A site made mostly of loops and a short helix poses a mixed chemical problem. A binder must cover nonpolar side chains while finding hydrogen-bond partners for the polar groups it shields from water. Here that site belongs to a DUF1971 domain-containing protein from Acetobacteraceae, and the binder is a 123-residue nanobody.

Target sequence: MKPYRITSEFNEITLPAGLRQRHATKAGVWAVIRILEGTATLVYVDTGEVRHLTPCEPGLIKPEQTHYLKLSGLVRLKLEFYDSDPVHSL

Starting nanobody: EVQLLESGGGEVQPGGSLRLSCAASGFTLGKDQMSWYRQAPGKQREWVSVIDSRGIIDYAESVKGRFTISRDNAKNTLYLQMSSLRAEDTAVYYCVRVSYPGGSPQMPTEVYWGQGTLVTVKP

The predicted pose of the binder on its target:
Amino acid sequence: MKPYRITSEFNEITLPAGLRQRHATKAGVWAVIRILEGTATLVYVDTGEVRHLTPCEPGLIKPEQTHYLKLSGLVRLKLEFYDSDPVHSL
Amino acid sequence: EVQLLESGGGEVQPGGSLRLSCAASGFTLGKDQMSWYRQAPGKQREWVSVIDSRGIIDYAESVKGRFTISRDNAKNTLYLQMSSLRAEDTAVYYCVRVSYPGGSPQMPTEVYWGQGTLVTVKP
């Protein structure tokens, strides 16, 4: 399975402010947060679950799932967007 | 030419207040993401706050409830209102512009730093 969109790379300076606040994908849209370097913390607002993302541990976001990112230091990352469940592509 | 000029720094007593300004030229400040960063002597730079073109705002935990970021688009100026200042807030404060890539895959992200303004909170 392939994403229909991949963003440019972001780092801790260039990360869009909207990703630091509660937000969700549209209906029918999954997202995968890929860490290229460093780490980030992904918080799922609906469950309170906290994931520590690394180059080996991507973040999965389900359609309409409210979440946000926390950064504590240096990071490089990108987002991939899918129109079907990408769980087997992780 | 893109320029960012911070001002408003100075010495203040603990618990005091200061308002920092960042006058921007060479671009429209309200269309970009603007941030405040700070760097204390001998320490790494630290993100303080961000505001984007849509008015989305966030703060570092260490300053939440004490600092307020804002902008005046008519004056093309970014502000940081600091209150309840503590000794650990002593740092050089920097205004930072991030120009986001558009929908085009070839739009590069550009980052510009001001020269900084010193804030000293007396012991």

All structures and binding effects below are computed, not measured. Numbering runs sequentially along each chain rather than by an antibody scheme, and every swap is in the binder.

## Candidate 1: I56->N

In the starting design, our first running best, I56 of CDR2 rests against target A17 and Q21. The swap to asparagine is predicted to leave binding about as tight. N56 keeps both neighbors and adds target G18, suggesting that this spot does not require a hydrophobic side chain. The swap is not kept.

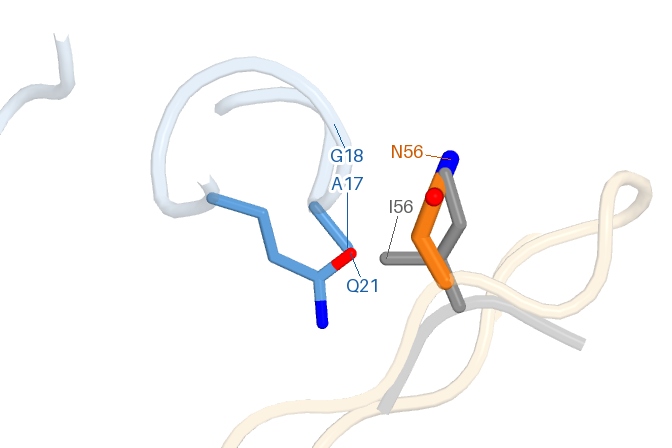
I56->N beside target A17, G18 and Q21, with the old side chain gray, the new one orange and target residues blue. Throughout, dashed lines are the polar contacts of just the one model drawn; the text follows the consensus of the predictions, so the two can differ.

## Candidate 2: V98->H

V98 in CDR3 sits against target I13 and T14. The histidine variant's predicted affinity sinks far below the running best. The model cannot place it reliably, perhaps because a larger, polar ring fits poorly in a space suited to valine.

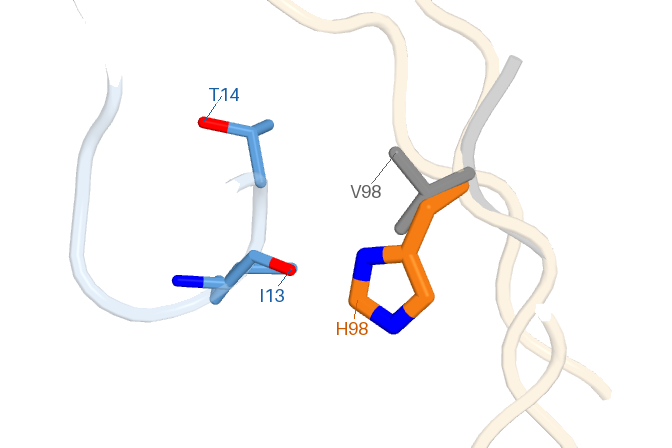
V98->H, overlaid on the earlier design's pose, with target I13 and T14.

## Candidate 3: V50->F/D58->R/Y100->I

In CDR2, V50 touches target A17, while D58 grazes target R20 and Q21. Y100 in CDR3 hydrogen-bonds to the backbone of target T14. The model says these swaps greatly weaken the interface, and it offers no trustworthy arrangement. Added bulk, reversed charge and a lost hydroxyl are all plausible causes that we cannot separate.

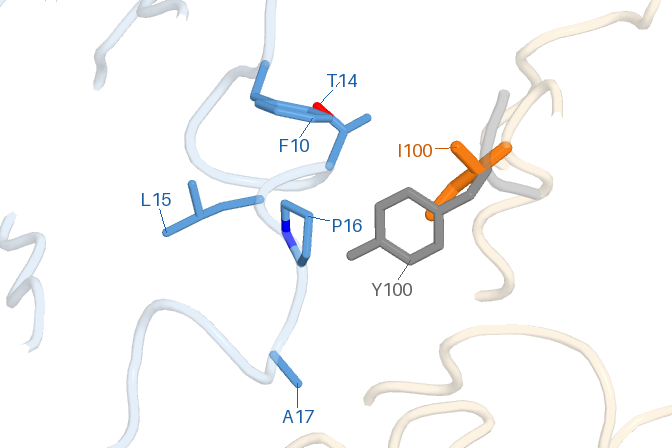
Y100->I, overlaid on the earlier design's pose, with target F10 and T14 through A17.

## Candidate 4: D58->Q

Now D58, with its light touch on target R20 and Q21, changes alone. Glutamine is expected to impair binding. The bound geometry is uncertain, but aspartate's negative charge may matter near the target's positive R20, since electrostatic attraction needs no close packing.

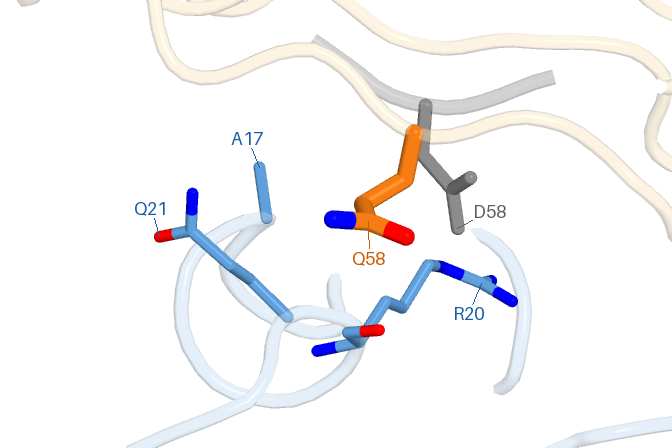
D58->Q with target A17, R20 and Q21.

## Candidate 5: R54->K

R54 in CDR2 only brushes target G18, and lysine preserves its charge. Predicted binding moves in neither direction. K54 makes no lasting contact, consistent with a position at the rim of the interface, and arginine stays.

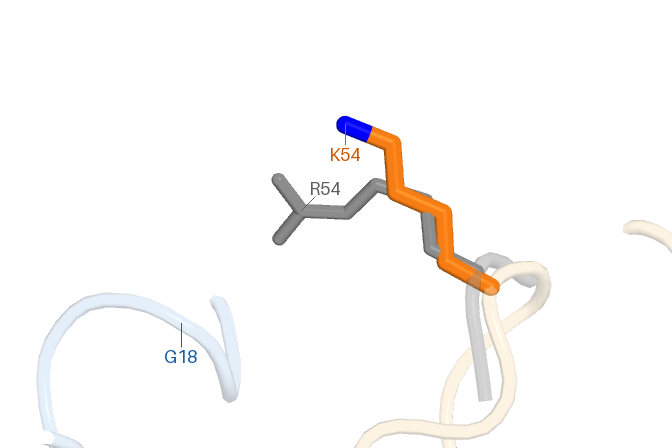
R54->K near target G18.

## Candidate 6: I57->N

I57 in CDR2 hydrogen-bonds to target Q21 through its own backbone. The computed effect of asparagine is neutral. The same bond forms, presumably because main-chain atoms remain available when the side chain changes. The running best is unchanged.

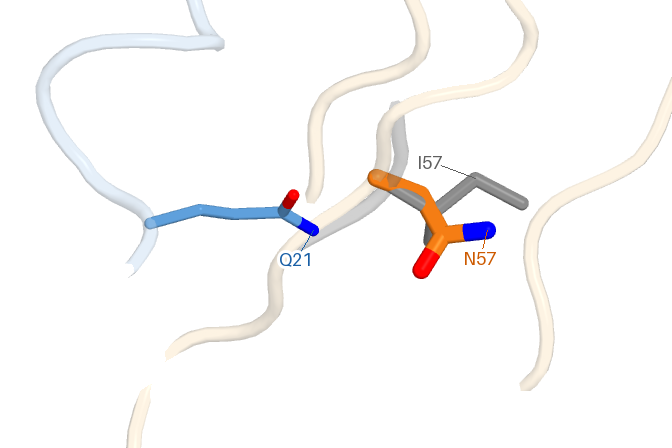
I57->N with target Q21.

## Candidate 7: T109->Q

T109 in CDR3 lies against target T14. With glutamine, the nanobody is predicted to bind about as tightly, so the swap is not kept.

Q109 hydrogen-bonds to target S8 and the backbone of target E9, and touches target F10 and T14. The backbone of binder Q106 also gains a bond to target S8. The cost of dehydrating and ordering a flexible polar side chain may cancel these gains.

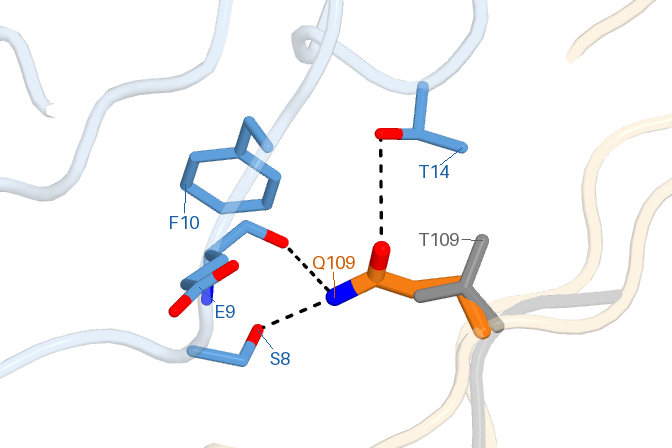
T109->Q with target S8, E9, F10 and T14.

## Candidate 8: D52->T

D52 in CDR2 leans on target A17. The threonine variant's computed affinity falls far below the running best. No dependable structure emerges. Threonine removes the charge and branches close to the backbone, and either change might disturb the loop.

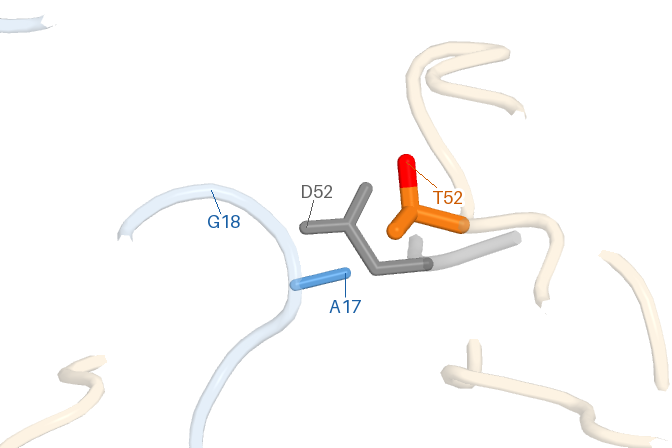
D52->T with target A17 and G18.

## Candidate 9: D52->L

The same aspartate beside target A17 now becomes leucine. The model reports a much weaker interface, again without a reliable placement. Leucine branches at the same carbon as aspartate, so threonine's early branch cannot explain both results. The shared loss is the carboxylate, though the contacts do not reveal its role.

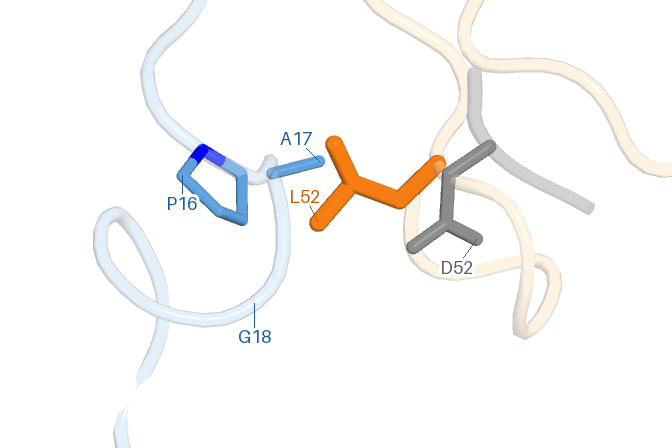
D52->L, overlaid on the earlier design's pose, with target P16, A17 and G18.

## Candidate 10: I56->M/I57->T/Y100->L

I56 touches target A17 and Q21, the I57 backbone bonds to target Q21, and Y100 bonds to the backbone of target T14. Together the swaps are predicted to impair binding severely, leaving the complex poorly defined. Suspicion falls on losing the tyrosine, since positions 56 and 57 each tolerate asparagine and candidate 3 also removes Y100. Neither triple swap isolates it.

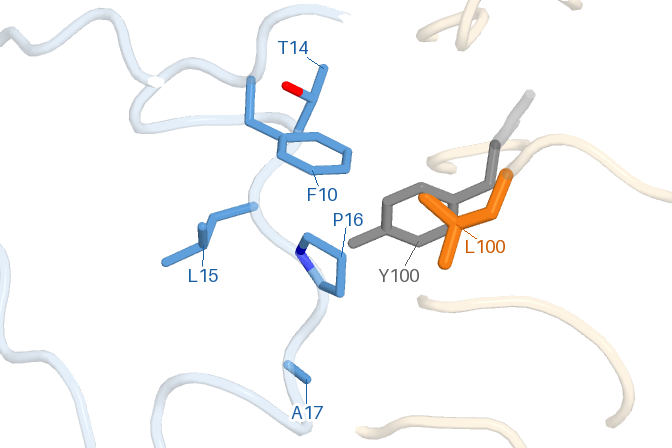
Y100->L with target F10 and T14 through A17.

## Candidate 11: Q33->P

Q33 in CDR1 hydrogen-bonds to the target backbone at L15 and A17. Proline is expected to leave the nanobody binding far less tightly. The model finds no convincing fit. Proline has no side-chain amide to make those bonds, and its ring may also distort the binder's backbone.

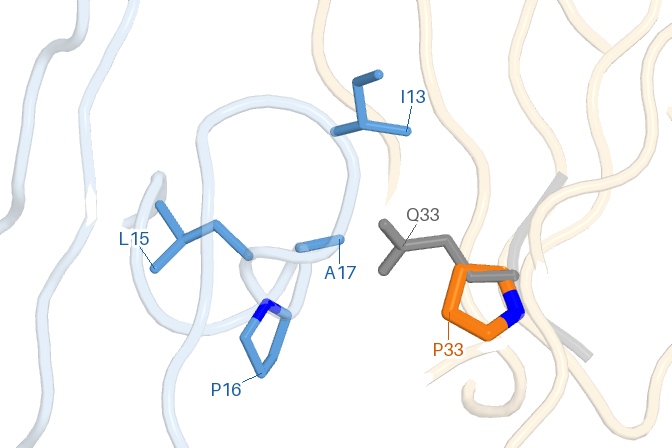
Q33->P, overlaid on the earlier design's pose, with target I13, L15, P16 and A17.

## Candidate 12: T109->P

Still working from the starting design, we return to T109, which contacts target T14. The proline variant's predicted affinity rises, making it the new running best.

P109 touches target F10 as well as T14. Glutamine also reaches that aromatic ring without benefit, so proline's advantage may lie in offering a compact nonpolar surface while stiffening CDR3.

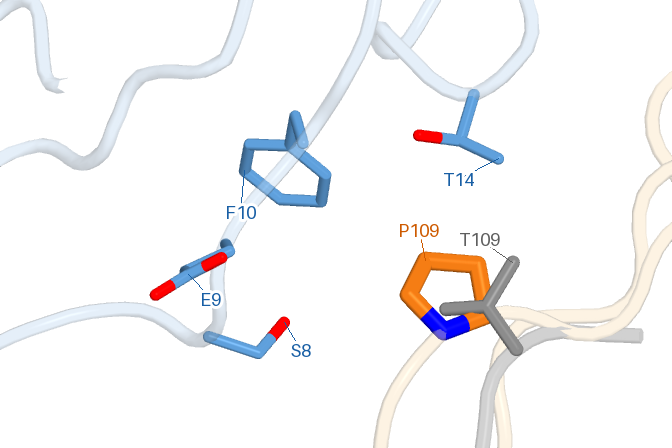
T109->P with target S8, E9, F10 and T14.

## Candidate 13: R54->G/I57->K/P109->T

R54 skims target G18, the I57 backbone bonds to target Q21, and P109 meets target F10 and T14. The model says this combination weakens the interface, so it is dropped.

G54 has no stable contact, K57 keeps the backbone bond, and T109 loses target F10. Undoing the proline is the simplest explanation, although the other swaps may contribute.

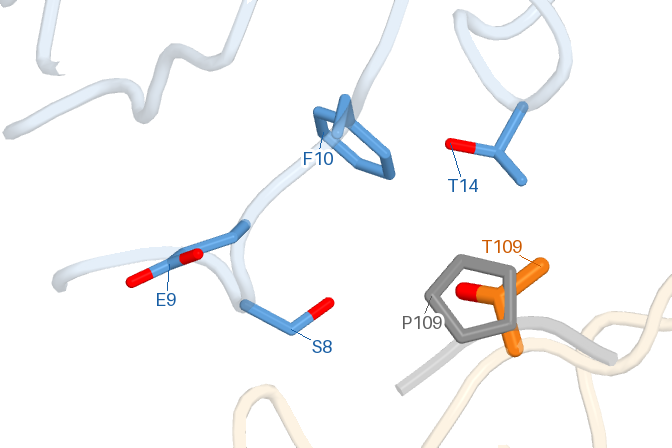
P109->T with target S8, E9, F10 and T14.

## Candidate 14: I56->L/I57->E/P105->S

In the running best, I56 touches target A17, G18 and Q21, and the I57 backbone bonds to target Q21. P105 in CDR3 shares a backbone-to-backbone hydrogen bond with target S8. The computed effect on binding is favorable, and all three swaps are carried forward.

L56 touches target A17 and Q21, E57 keeps the backbone bond, and S105 scarcely reaches target S8. Binder D52 also loses its contact with target A17. These contacts do not explain the gain, and no single swap can take the credit.

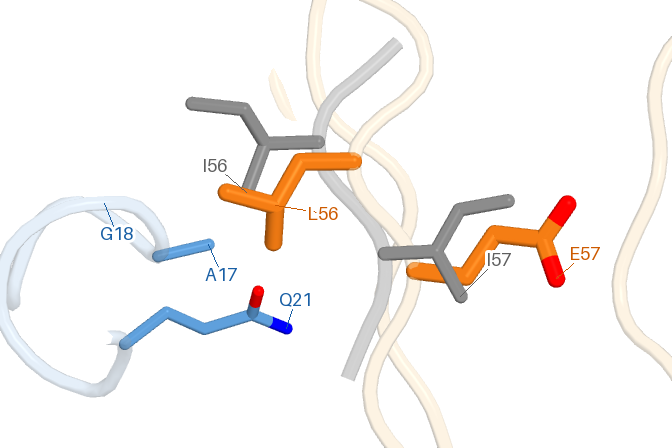
I56->L/I57->E with target A17, G18 and Q21.

## Candidate 15: S105->Y

S105 makes only glancing contact with target S8. Tyrosine is predicted to improve binding, and this variant becomes the running best.

Y105 nestles against target T7, F10, P16 and L19, while its backbone hydrogen-bonds to target S8, including that residue's main chain. Elsewhere, binder Y100 gains packing against target T14, and binder L56 loses target A17. The large ring probably covers a mostly nonpolar patch that serine is too small to span.

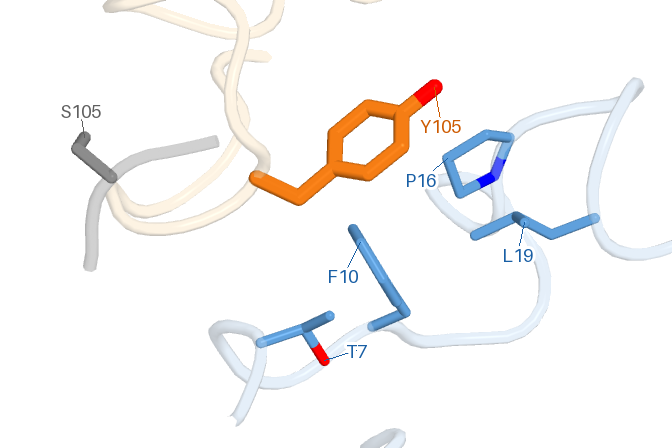
S105->Y, with the old binder overlaid on the new pose, beside target T7, F10, P16 and L19.

## Candidate 16: M107->Q

M107 in CDR3 uses its backbone to hydrogen-bond to target S8. With glutamine, predicted binding stays about level, and methionine is retained. Q107 preserves the bond, which likely explains the tolerance, although binder Y100 no longer packs against target T14.

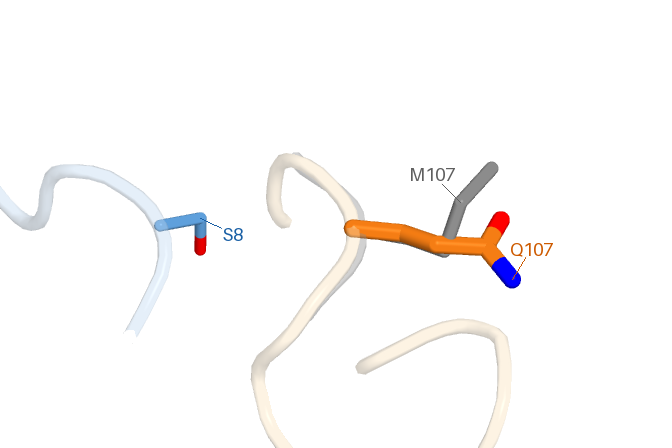
M107->Q with target S8.

## The overall best and what the target wants

Candidate 15 is the overall best, with predicted binding far better than the start. It carries I56->L/I57->E/P105->Y/T109->P.

Final sequence: EVQLLESGGGEVQPGGSLRLSCAASGFTLGKDQMSWYRQAPGKQREWVSVIDSRGLEDYAESVKGRFTISRDNAKNTLYLQMSSLRAEDTAVYYCVRVSYPGGSYQMPPEVYWGQGTLVTVKP

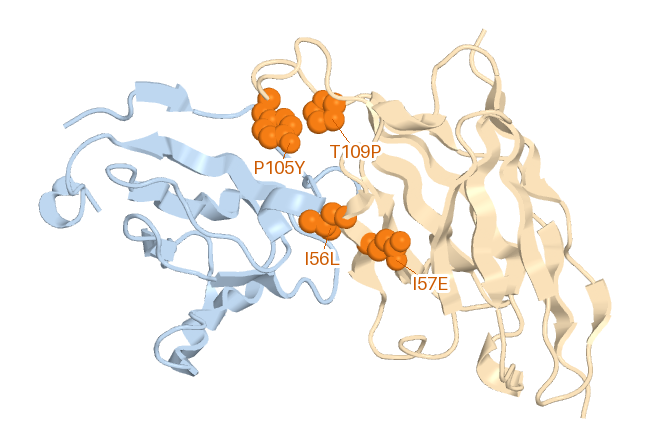
The whole final complex, with the target pale blue, the binder pale orange and side chains that differ from the start as orange spheres.

In this confidently modelled complex, the predictions favor a CDR3 that covers the target's nonpolar surface with rings. Binder Y100, Y105 and P109 all meet target F10, and both tyrosines reach target P16. Compact valines at binder positions 98 and 111 lie against target T14 and I13, respectively. Outside CDR3, binder Y37 touches target I13, W47 meets target R20, and V50 meets target A17.

The predictions also favor keeping polar side chains that pair with the target's backbone, namely binder Q33 and probably Y100. Aspartate is preferred at binder positions 52 and 58, with D58 hydrogen-bonding to target Q21 in the final model. Binder positions 57 and 107 bond through their backbones and allow some variation, as do 54 and 56 at their respective contacts.

The model argues against histidine at binder position 98, proline at 33, replacing either aspartate, and combinations that remove Y100. It favors holding those residues fixed and adding well-fitted nonpolar contact around target F10, since extra hydrogen bonds alone do not guarantee tighter predicted binding.